Mutating a minibinder against the putative acetyltransferase yjbC

This site on yjbC, a putative acetyltransferase from Capnocytophaga canimorsus, sets a cluster of acidic side chains beside hydrophobic patches. A binder has to cover the nonpolar surface while compensating any charged group that it takes out of water. All the structures and binding effects described here were computed, and none was measured.

Target sequence: MTLQWQNILDTEDLYFSQIWQIYQEAFPVTEKRNLQQQKRILKNQNYNLSAIFSSGTIAGLIGWWDFPSLRFIEHIAIAEKFRGGGLGSQFLNEFIEQNNKPILLEVEKPEDEISVRRIEFYKRLGFHLNIVDYLQPPYQKEQEPLPLFVMTYPKASSQQQIDVFVENHHQEIYFD

Starting 64-residue minibinder: MTFDEMFASLPEAERALLEATKSQEEYDDLAYLFFLRRVRYLKAHGLSSPAAEERRRRGRRQWR

Predicted complex (target, then binder):
């Protein structure tokens, strides 16, 4: 069965409250937008928030950016009751197949079993772990930048290539 | 143990192998292999990192 996707264009969308609940539960406060920030970013034509459906029920979300030369996955989550059934890999494979632009995403550094498991998940889908310096800007004033790694599809990326992504896109993503 | 602490503690032989790589991609793959072995060693011996303990306490369950 193919997953069904639906774009959420604003906070008045029929499905926004369900998506927002998943978003709130899936990410720590330091790694996500508050509601007012989310309302503003939904107005950006490069930003997409999509509901992921499984058999007519919301099963997850993706918040991502469709730039001219790459796709950036900012947030992806499968709702807890739908985890363990392979929906994450199915969804990512369908996302990958939508077009041929490379994809960039952020991951925690491999310091424990959980962070390793997430890296291995993306590696099985063809992403490369780039061991280069990277800081995610904070979503909230007063928070510190978060050291992370970046994984890229379908090819590895150099420090210089990651720095170009930061130079070109961080302002739009993190400093709206 | 953080990633930076693990990296700083790599044996000289492993550092020499990293310095001998010919591309960033080769470097990344080899470095990841060294860290994967460490994470698995710690798990096999019942040793957990402070980051993993904090994550377990907070109940974090998302992708990134």
């Amino acid at each position: 069965m193919t997953l069904q996707w639906q774009n959420i264009l604003d906070t008045e969308d029929l499905y926004f409250s369900q998506i927002w609940q998943i978003y709130q539960e899936a990410f720590p406060v330091t790694e996500k937008r508050n509601l007012q920030q989310q309302k503003r970013i939904l107005k950006n034509q490069n930003y997409n928030l999509s509901a992921i459906f499984s058999s007519g029920t919301i099963a997850g979300l993706i918040g991502w950016w469709d730039f001219p030369s790459l796709r950036f996955i900012e947030h992806i989550a499968i709702a807890e009751k739908f985890r363990g059934g392979g929906l994450g890999s199915q969804f990512l494979n369908e996302f990958i197949e939508q077009n041929n632009k490379p994809i960039l995403l952020e991951v925690e550094k491999p310091e424990d079993e959980i962070s390793v498991r997430r890296i291995e998940f993306y590696k099985r889908l063809g992403f490369h772990l780039n061991i280069v310096d990277y800081l995610q800007p904070p979503y909230q004033k007063e928070q510190e930048p978060l050291p992370l790694f970046v994984m890229t599809y379908p090819k590895a990326s150099s420090q210089q290539q990651i720095d170009v992504f930061v130079e070109n896109h961080h302002q739009e993503i993190y400093f709206d | 143990m953080t990633f930076d602490e693990m990296f700083a503690s790599l044996p000289e032989a492993e550092r020499a192998l990293l310095e001998a790589t010919k591309s960033q991609e080769e470097y990344d793959d080899l470095a990841y292999l060294f860290f994967l072995r460490r994470v698995r060693y710690l798990k096999a011996h019942g040793l957990s990192s402070p980051a993993a303990e904090e994550r377990r306490r907070r109940g974090r369950r998302q992708w990134r």

In the starting model, binder helix 3 laid D28, Y32, L36 and V39 across the target, while R55 on helix 4 paired with target E108 and D112. In the binder's tail, W63 rested against target I76, I78 and F121. Each mutant was made from the best design so far, the incumbent, and compared with it.

The K43->T, R55->F mutant's predicted affinity fell sharply. Binder K43, on helix 3, had formed a salt bridge with target E113, and R55 had bridged to the neighbouring carboxylates. The mutant could not be placed reliably, plausibly because both positive charges had been taken from an acidic surface.

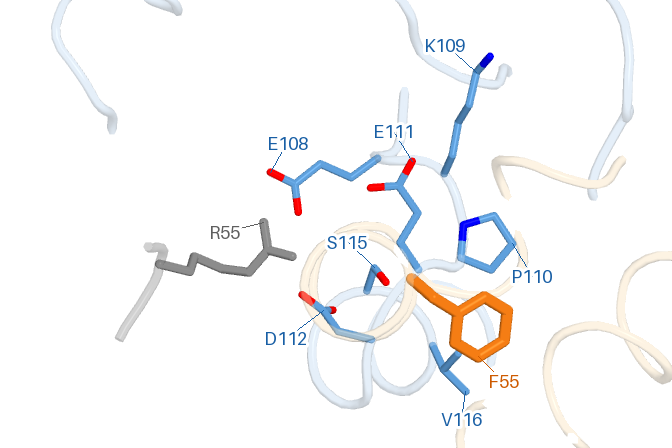
R55->F overlaid on the earlier pose near target E108, E111 and D112, with the old side chain gray, the new one orange and target residues blue. Dashes in these pictures mark polar contacts in a single prediction; the text follows the consensus of the predictions, so the two can differ.

With E25->A and R55->N, predicted recognition was poorer than the incumbent's. On binder helix 3, E25 had lain against target H128 and A156, whereas alanine only grazed A156. N55 held no lasting contact in place of the arginine's salt bridges, and binder D28 lost its hydrogen bond to target H128. Either mutation could have been responsible.

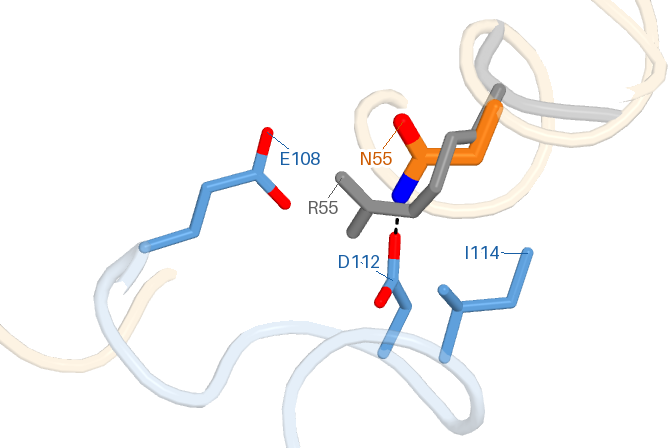
R55->N beside target E108, D112 and I114.

A8->G raised the predicted affinity, and this mutant became the incumbent. Neither residue at this binder loop position had a persistent target contact. Elsewhere, binder F35 gained packing against target F149 and binder W63 against target A77, while binder F3 let go of target K109 and E111. Glycine may have let the helices settle differently, but no direct contact explains the gain.

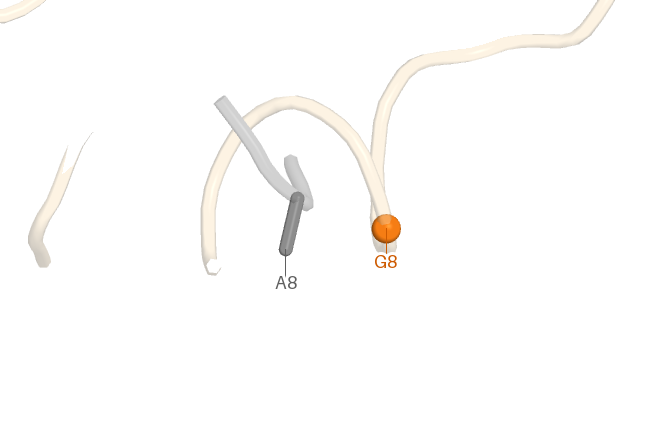
A8->G, with no target residue near enough to draw.

Modelled with the target, the L36->I, G59->A mutant appeared a weaker binder. Binder L36 had sat against target V116, which the beta-branched isoleucine hardly reached, and alanine in the tail lost glycine's light touch on target P28. The pose moved, pulling binder R60 off target I114 and binder R61 off target F27 and E31.

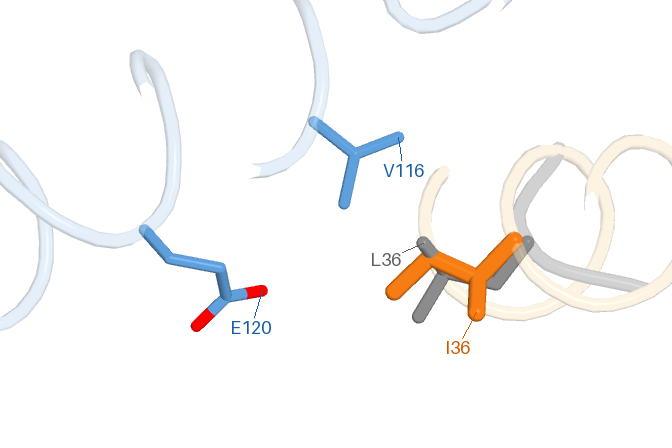
L36->I beside target V116 and E120.

Against the incumbent, the R56->F, R61->D mutant was predicted to bind far more weakly. R56 on binder helix 4 had paired with target D112, and R61 in the tail had engaged target F27, E31 and R118. No dependable pose emerged. Phenylalanine cannot form a salt bridge and aspartate would likely repel E31, so both were suspect.

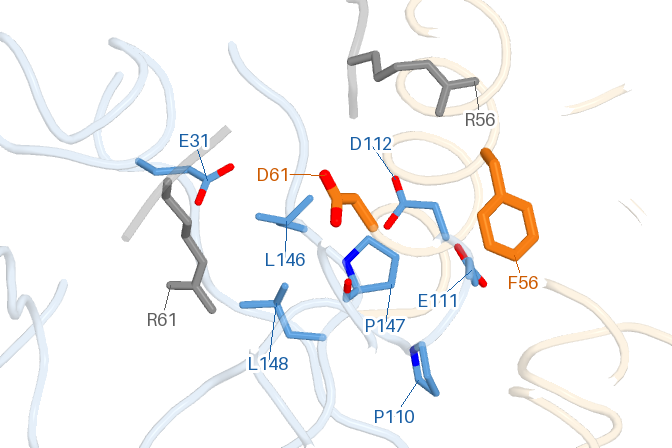
R61->D and R56->F overlaid on the earlier pose near target E31, D112 and L146.

Predicted affinity increased with F35->Y and Q62->S, and both were carried forward. On binder helix 3, tyrosine kept the ring's contacts with target P110 and F149 and added E111. In the tail, Q62 had made a backbone hydrogen bond to target R118; serine instead bonded backbone to backbone with target A26 and engaged target R83 through backbone and side chain. Binder S49 also gained a hydrogen bond to the target E111 backbone. Either site could account for the improvement.

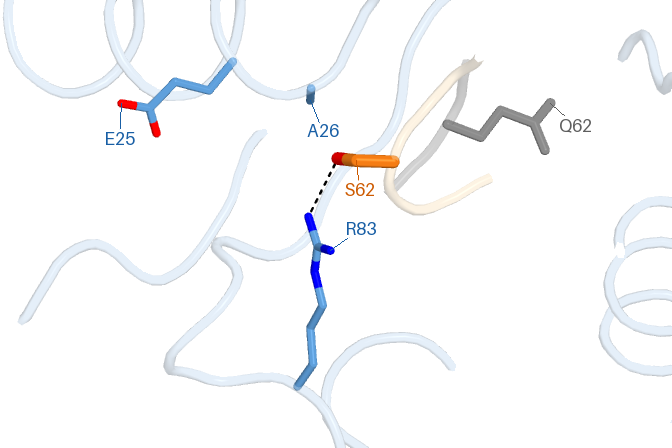
Q62->S near target E25, A26 and R83, with the old binder overlaid on the new pose.

In the Q24->L, G59->K mutant, computed recognition was much poorer. Binder Q24, on helix 3, had only brushed target I131, and binder G59 had skimmed target P28 and E31. Such faint contacts do not explain why the mutant had no trustworthy pose.

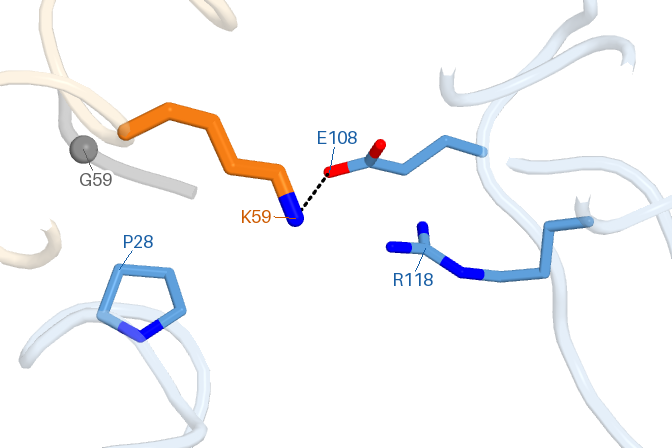
G59->K near target P28, E108 and R118.

Together, K22->R and A31->F raised the expected affinity, and both joined the incumbent. On binder helix 3, alanine had scarcely reached target I131, whereas the larger ring packed against it, a natural hydrophobic pairing. Binder loop position 22 made no stable contact as either residue, and binder D29 gained a salt bridge with target K123. The ring is the more visible explanation, though it was not tested alone.

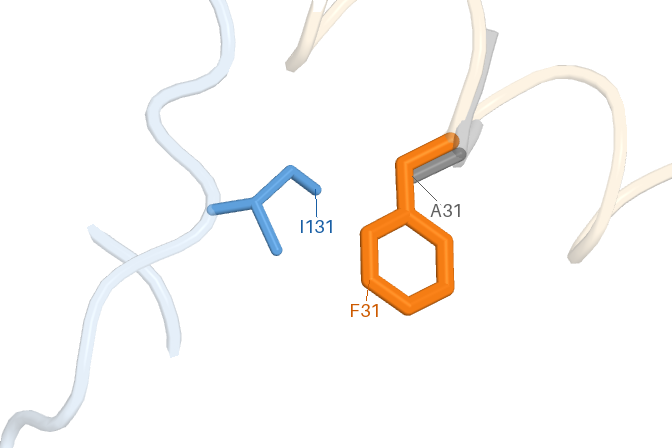
A31->F beside target I131.

Remade on this incumbent, the Q24->L, G59->K mutant was modelled as a far weaker binder. Binder Q24 had been free of the target, but leucine packed against target A156, S157 and S158, while K59 found no regular partner. The pose shifted: binder R58 gained salt bridges to target E31 and E108, and binder R60 lost its own to E108 and D112.

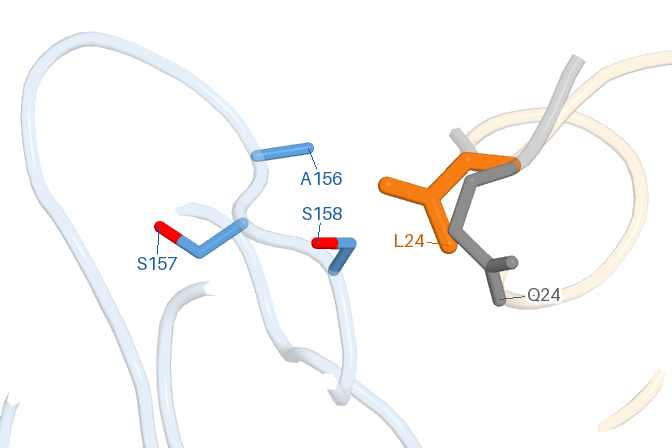
Q24->L in the double mutant, beside target A156, S157 and S158.

Q24->L alone was predicted to bind far more weakly than the incumbent. Leucine again reached target A156, S157 and S158, while binder M6 and F7 left target E111 and binder S49 traded that residue's backbone for its side chain. This mutation was therefore enough for a large loss, perhaps because its new contact drew the binder out of a better seat.

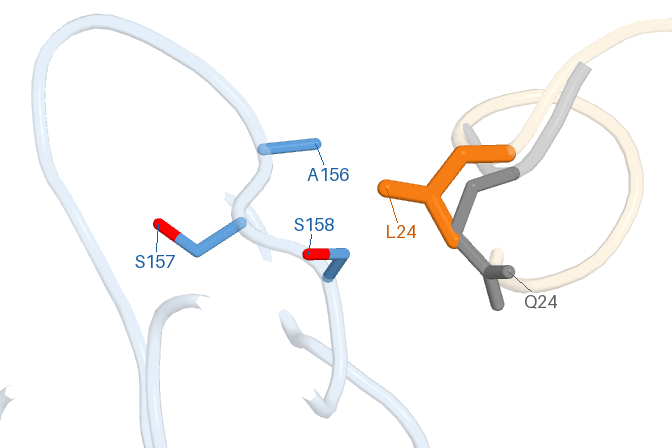
Q24->L alone, beside target A156, S157 and S158.

The D28->G, R38->F mutant's computed affinity dropped steeply. Binder D28 had hydrogen-bonded to target H128 and the I131 backbone and lain against N130; glycine kept only a trace of contact with I131. Further along helix 3, F38 reached target E111, which the arginine had not, but the binder moved. Losing a polar anchor, and placing glycine within a helix, probably contributed.

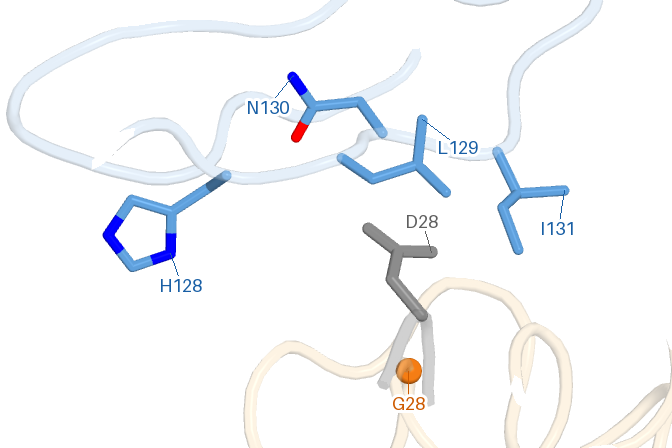
D28->G near target H128, N130 and I131.

With E25->D and Y35->F, predicted recognition was far poorer. The shorter aspartate lost target H128 and hardly met A156. Binder F35 touched the same target residues as the tyrosine, while binder M1, M6 and R55 lost contacts around target E108 to E111. Lost reach at position 25 is a plausible cause, although the missing hydroxyl cannot be excluded.

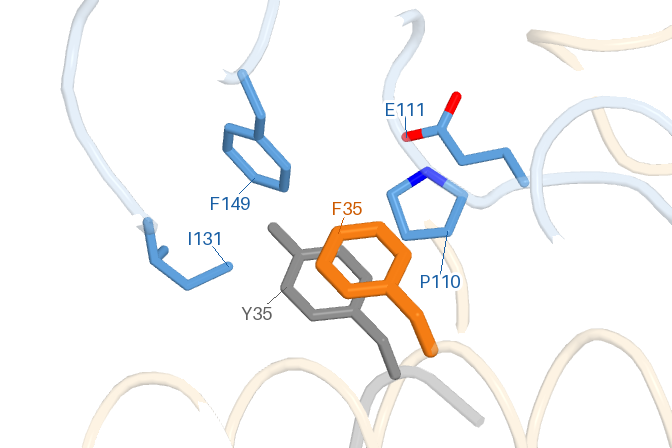
Y35->F among target P110, E111, I131 and F149.

R55->E with R60->H greatly lowered the predicted affinity. Binder R55 had by now been bridging target E108, E111 and D112 and hydrogen-bonding to S115 and the K109 backbone; glutamate instead put a like charge near E108. In the tail, R60 had paired with target E108 and D112 and leaned on I114, none of which histidine maintained. The acidic cluster was probably left poorly compensated.

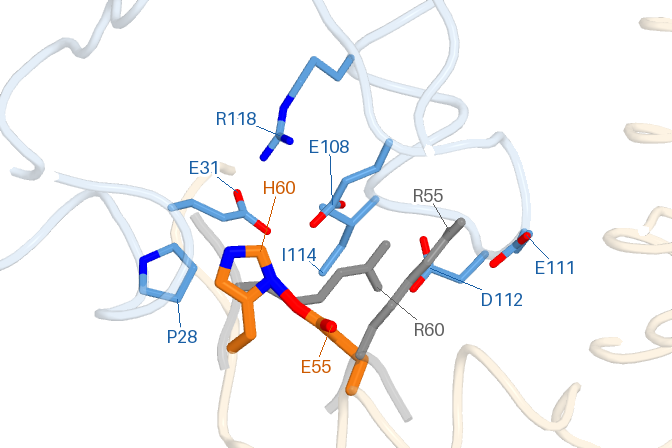
R60->H and R55->E near target E108, E111, D112 and I114.

The D28->Q, G59->K mutant appeared a much weaker binder in the model. It had no reliable pose in which to read new contacts. Glutamine is longer than aspartate and neutral, so it may not have reproduced the hydrogen bonds to target H128 and I131, but the lysine replacing the tail glycine near target P28 could share the blame.

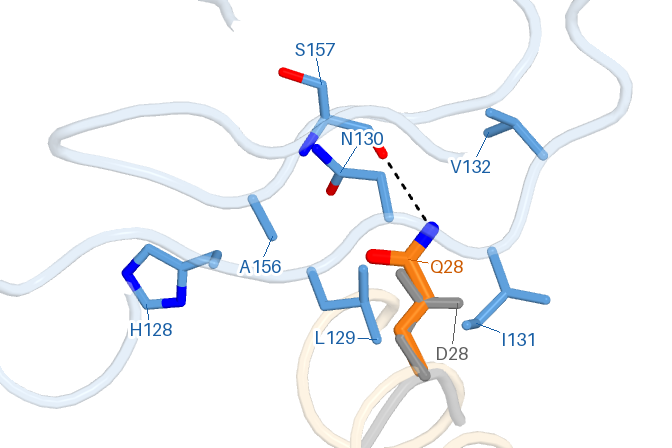
D28->Q near target H128, N130 and I131.

Set against the incumbent, G59->K alone was predicted to bind more weakly. Lysine gave up the glancing contact with target P28, and neighbouring binder R60 lost target D112 and I114, though it also escaped the like charge of R118. Since R60 had left I114 in the alanine-containing mutant too, glycine may allow a backbone shape that positions it.

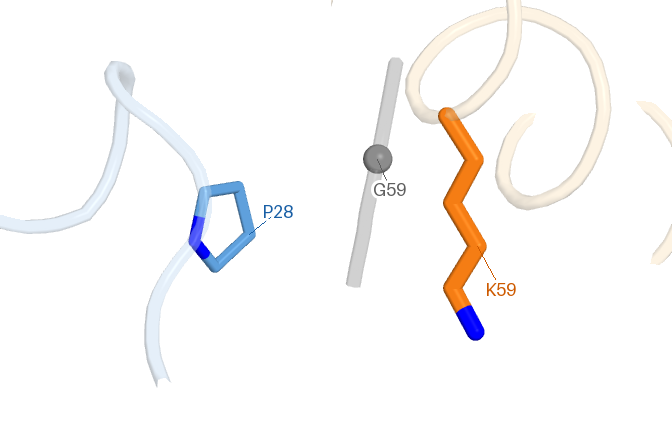
G59->K beside target P28.

Expected affinity decreased with F31->A and S62->D. Binder A31 still contacted target I131, and D62 kept the backbone bond to target A26 while forming a salt bridge with R83. However, binder D29 lost target K123, and binder W63 lost target R83 and G88. The new charge pair apparently did not offset the other changes.

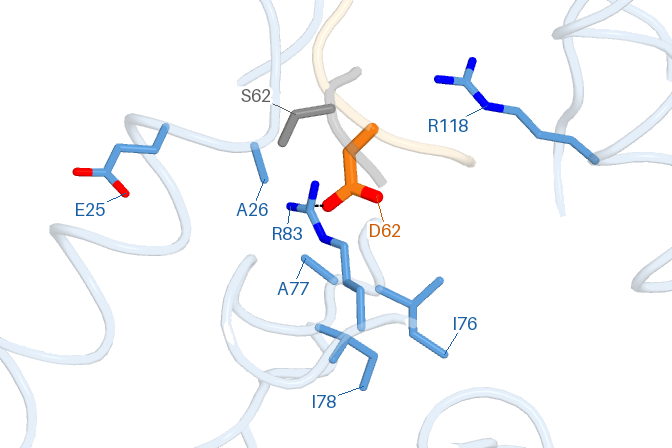
S62->D near target E25, A26, R83 and R118.

In the E25->M, R55->Q mutant, modelled recognition was far poorer. No pose could be trusted. The glutamate that had rested on target H128 and A156 was gone, and glutamine, although able to hydrogen-bond, lacks the charge that arginine had offered target E108, E111 and D112.

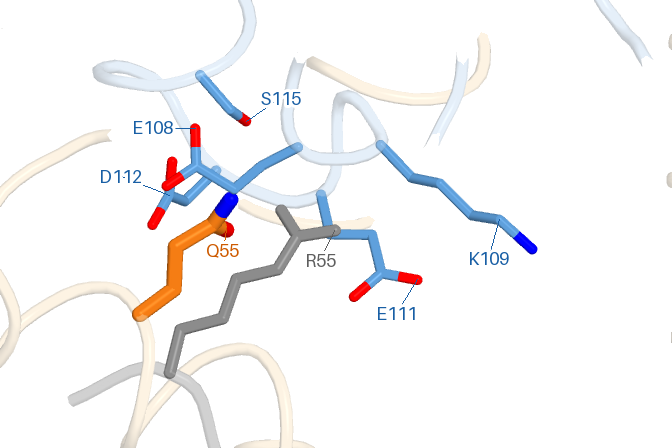
R55->Q near target E108, E111, D112 and S115.

S49->V with R58->D sharply lowered the computed affinity. Binder S49, in a loop, had hydrogen-bonded to the target E111 backbone, which a valine side chain cannot do. R58 on helix 4 had only skirted target P28, T30 and L146, but reversing its charge may have been costly at so acidic a site. With no credible pose, both explanations remained guesses.

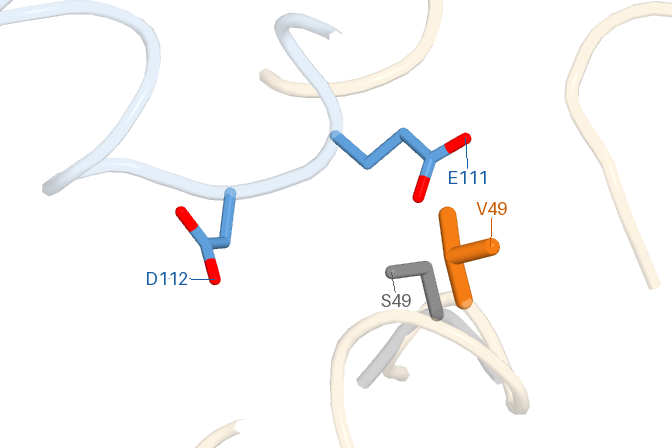
S49->V beside target E111 and D112.

Modelled in the complex, K43->R appeared a weaker binder. Arginine kept both the packing and the salt bridge with target E113, so the local contacts do not explain the result. The visible losses were near the binder's N terminus, where M1 released target K109, and M6 and F7 released target E111.

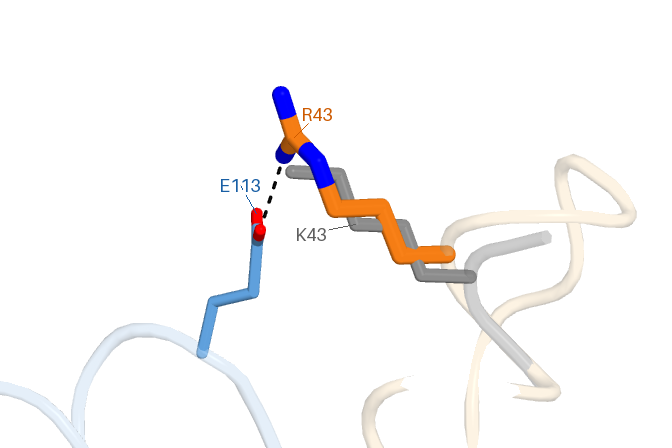
K43->R beside target E113.

The best design overall carried A8->G, K22->R, A31->F, F35->Y and Q62->S. It was predicted to bind far better than the starting design, with a confidently modelled interface.

Final sequence: MTFDEMFGSLPEAERALLEATRSQEEYDDLFYLFYLRRVRYLKAHGLSSPAAEERRRRGRRSWR

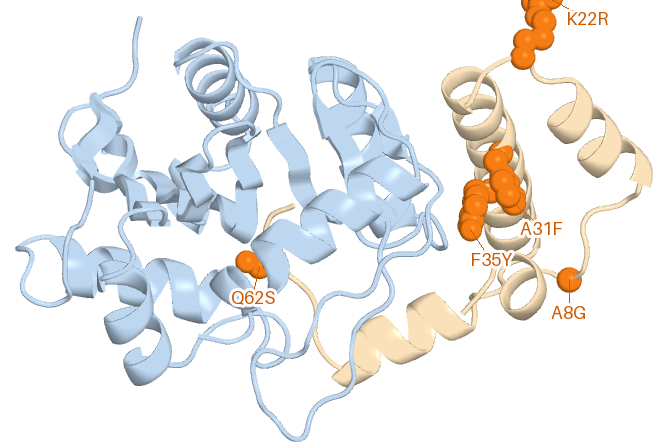
The whole final complex, with the target pale blue, the binder pale orange and side chains that differ from the start as orange spheres.

The predictions favored a binder that met the target's acids with positive charge: R55 and R60 at the cluster around target E108 and D112, R61 at target E31, and lysine rather than arginine at position 43 facing target E113. Along helix 3, they favored E25 and D28 near target H128, with aromatic rings at binder positions 31 and 35 over target I131, P110 and F149. Serines at binder positions 49 and 62 supplied hydrogen bonds, and glycine was preferred at 8 and 59. Most of these preferences came from paired mutations, and binder Y32, V39 and W63, which supplied much of the packing, were never varied.

The predictions disfavored mutants that removed or reversed the interfacial arginines' charge, shortened the acids at binder positions 25 and 28, or put a side chain at 59. They also disfavored leucine at 24, where added packing came at the expense of contacts elsewhere on the interface.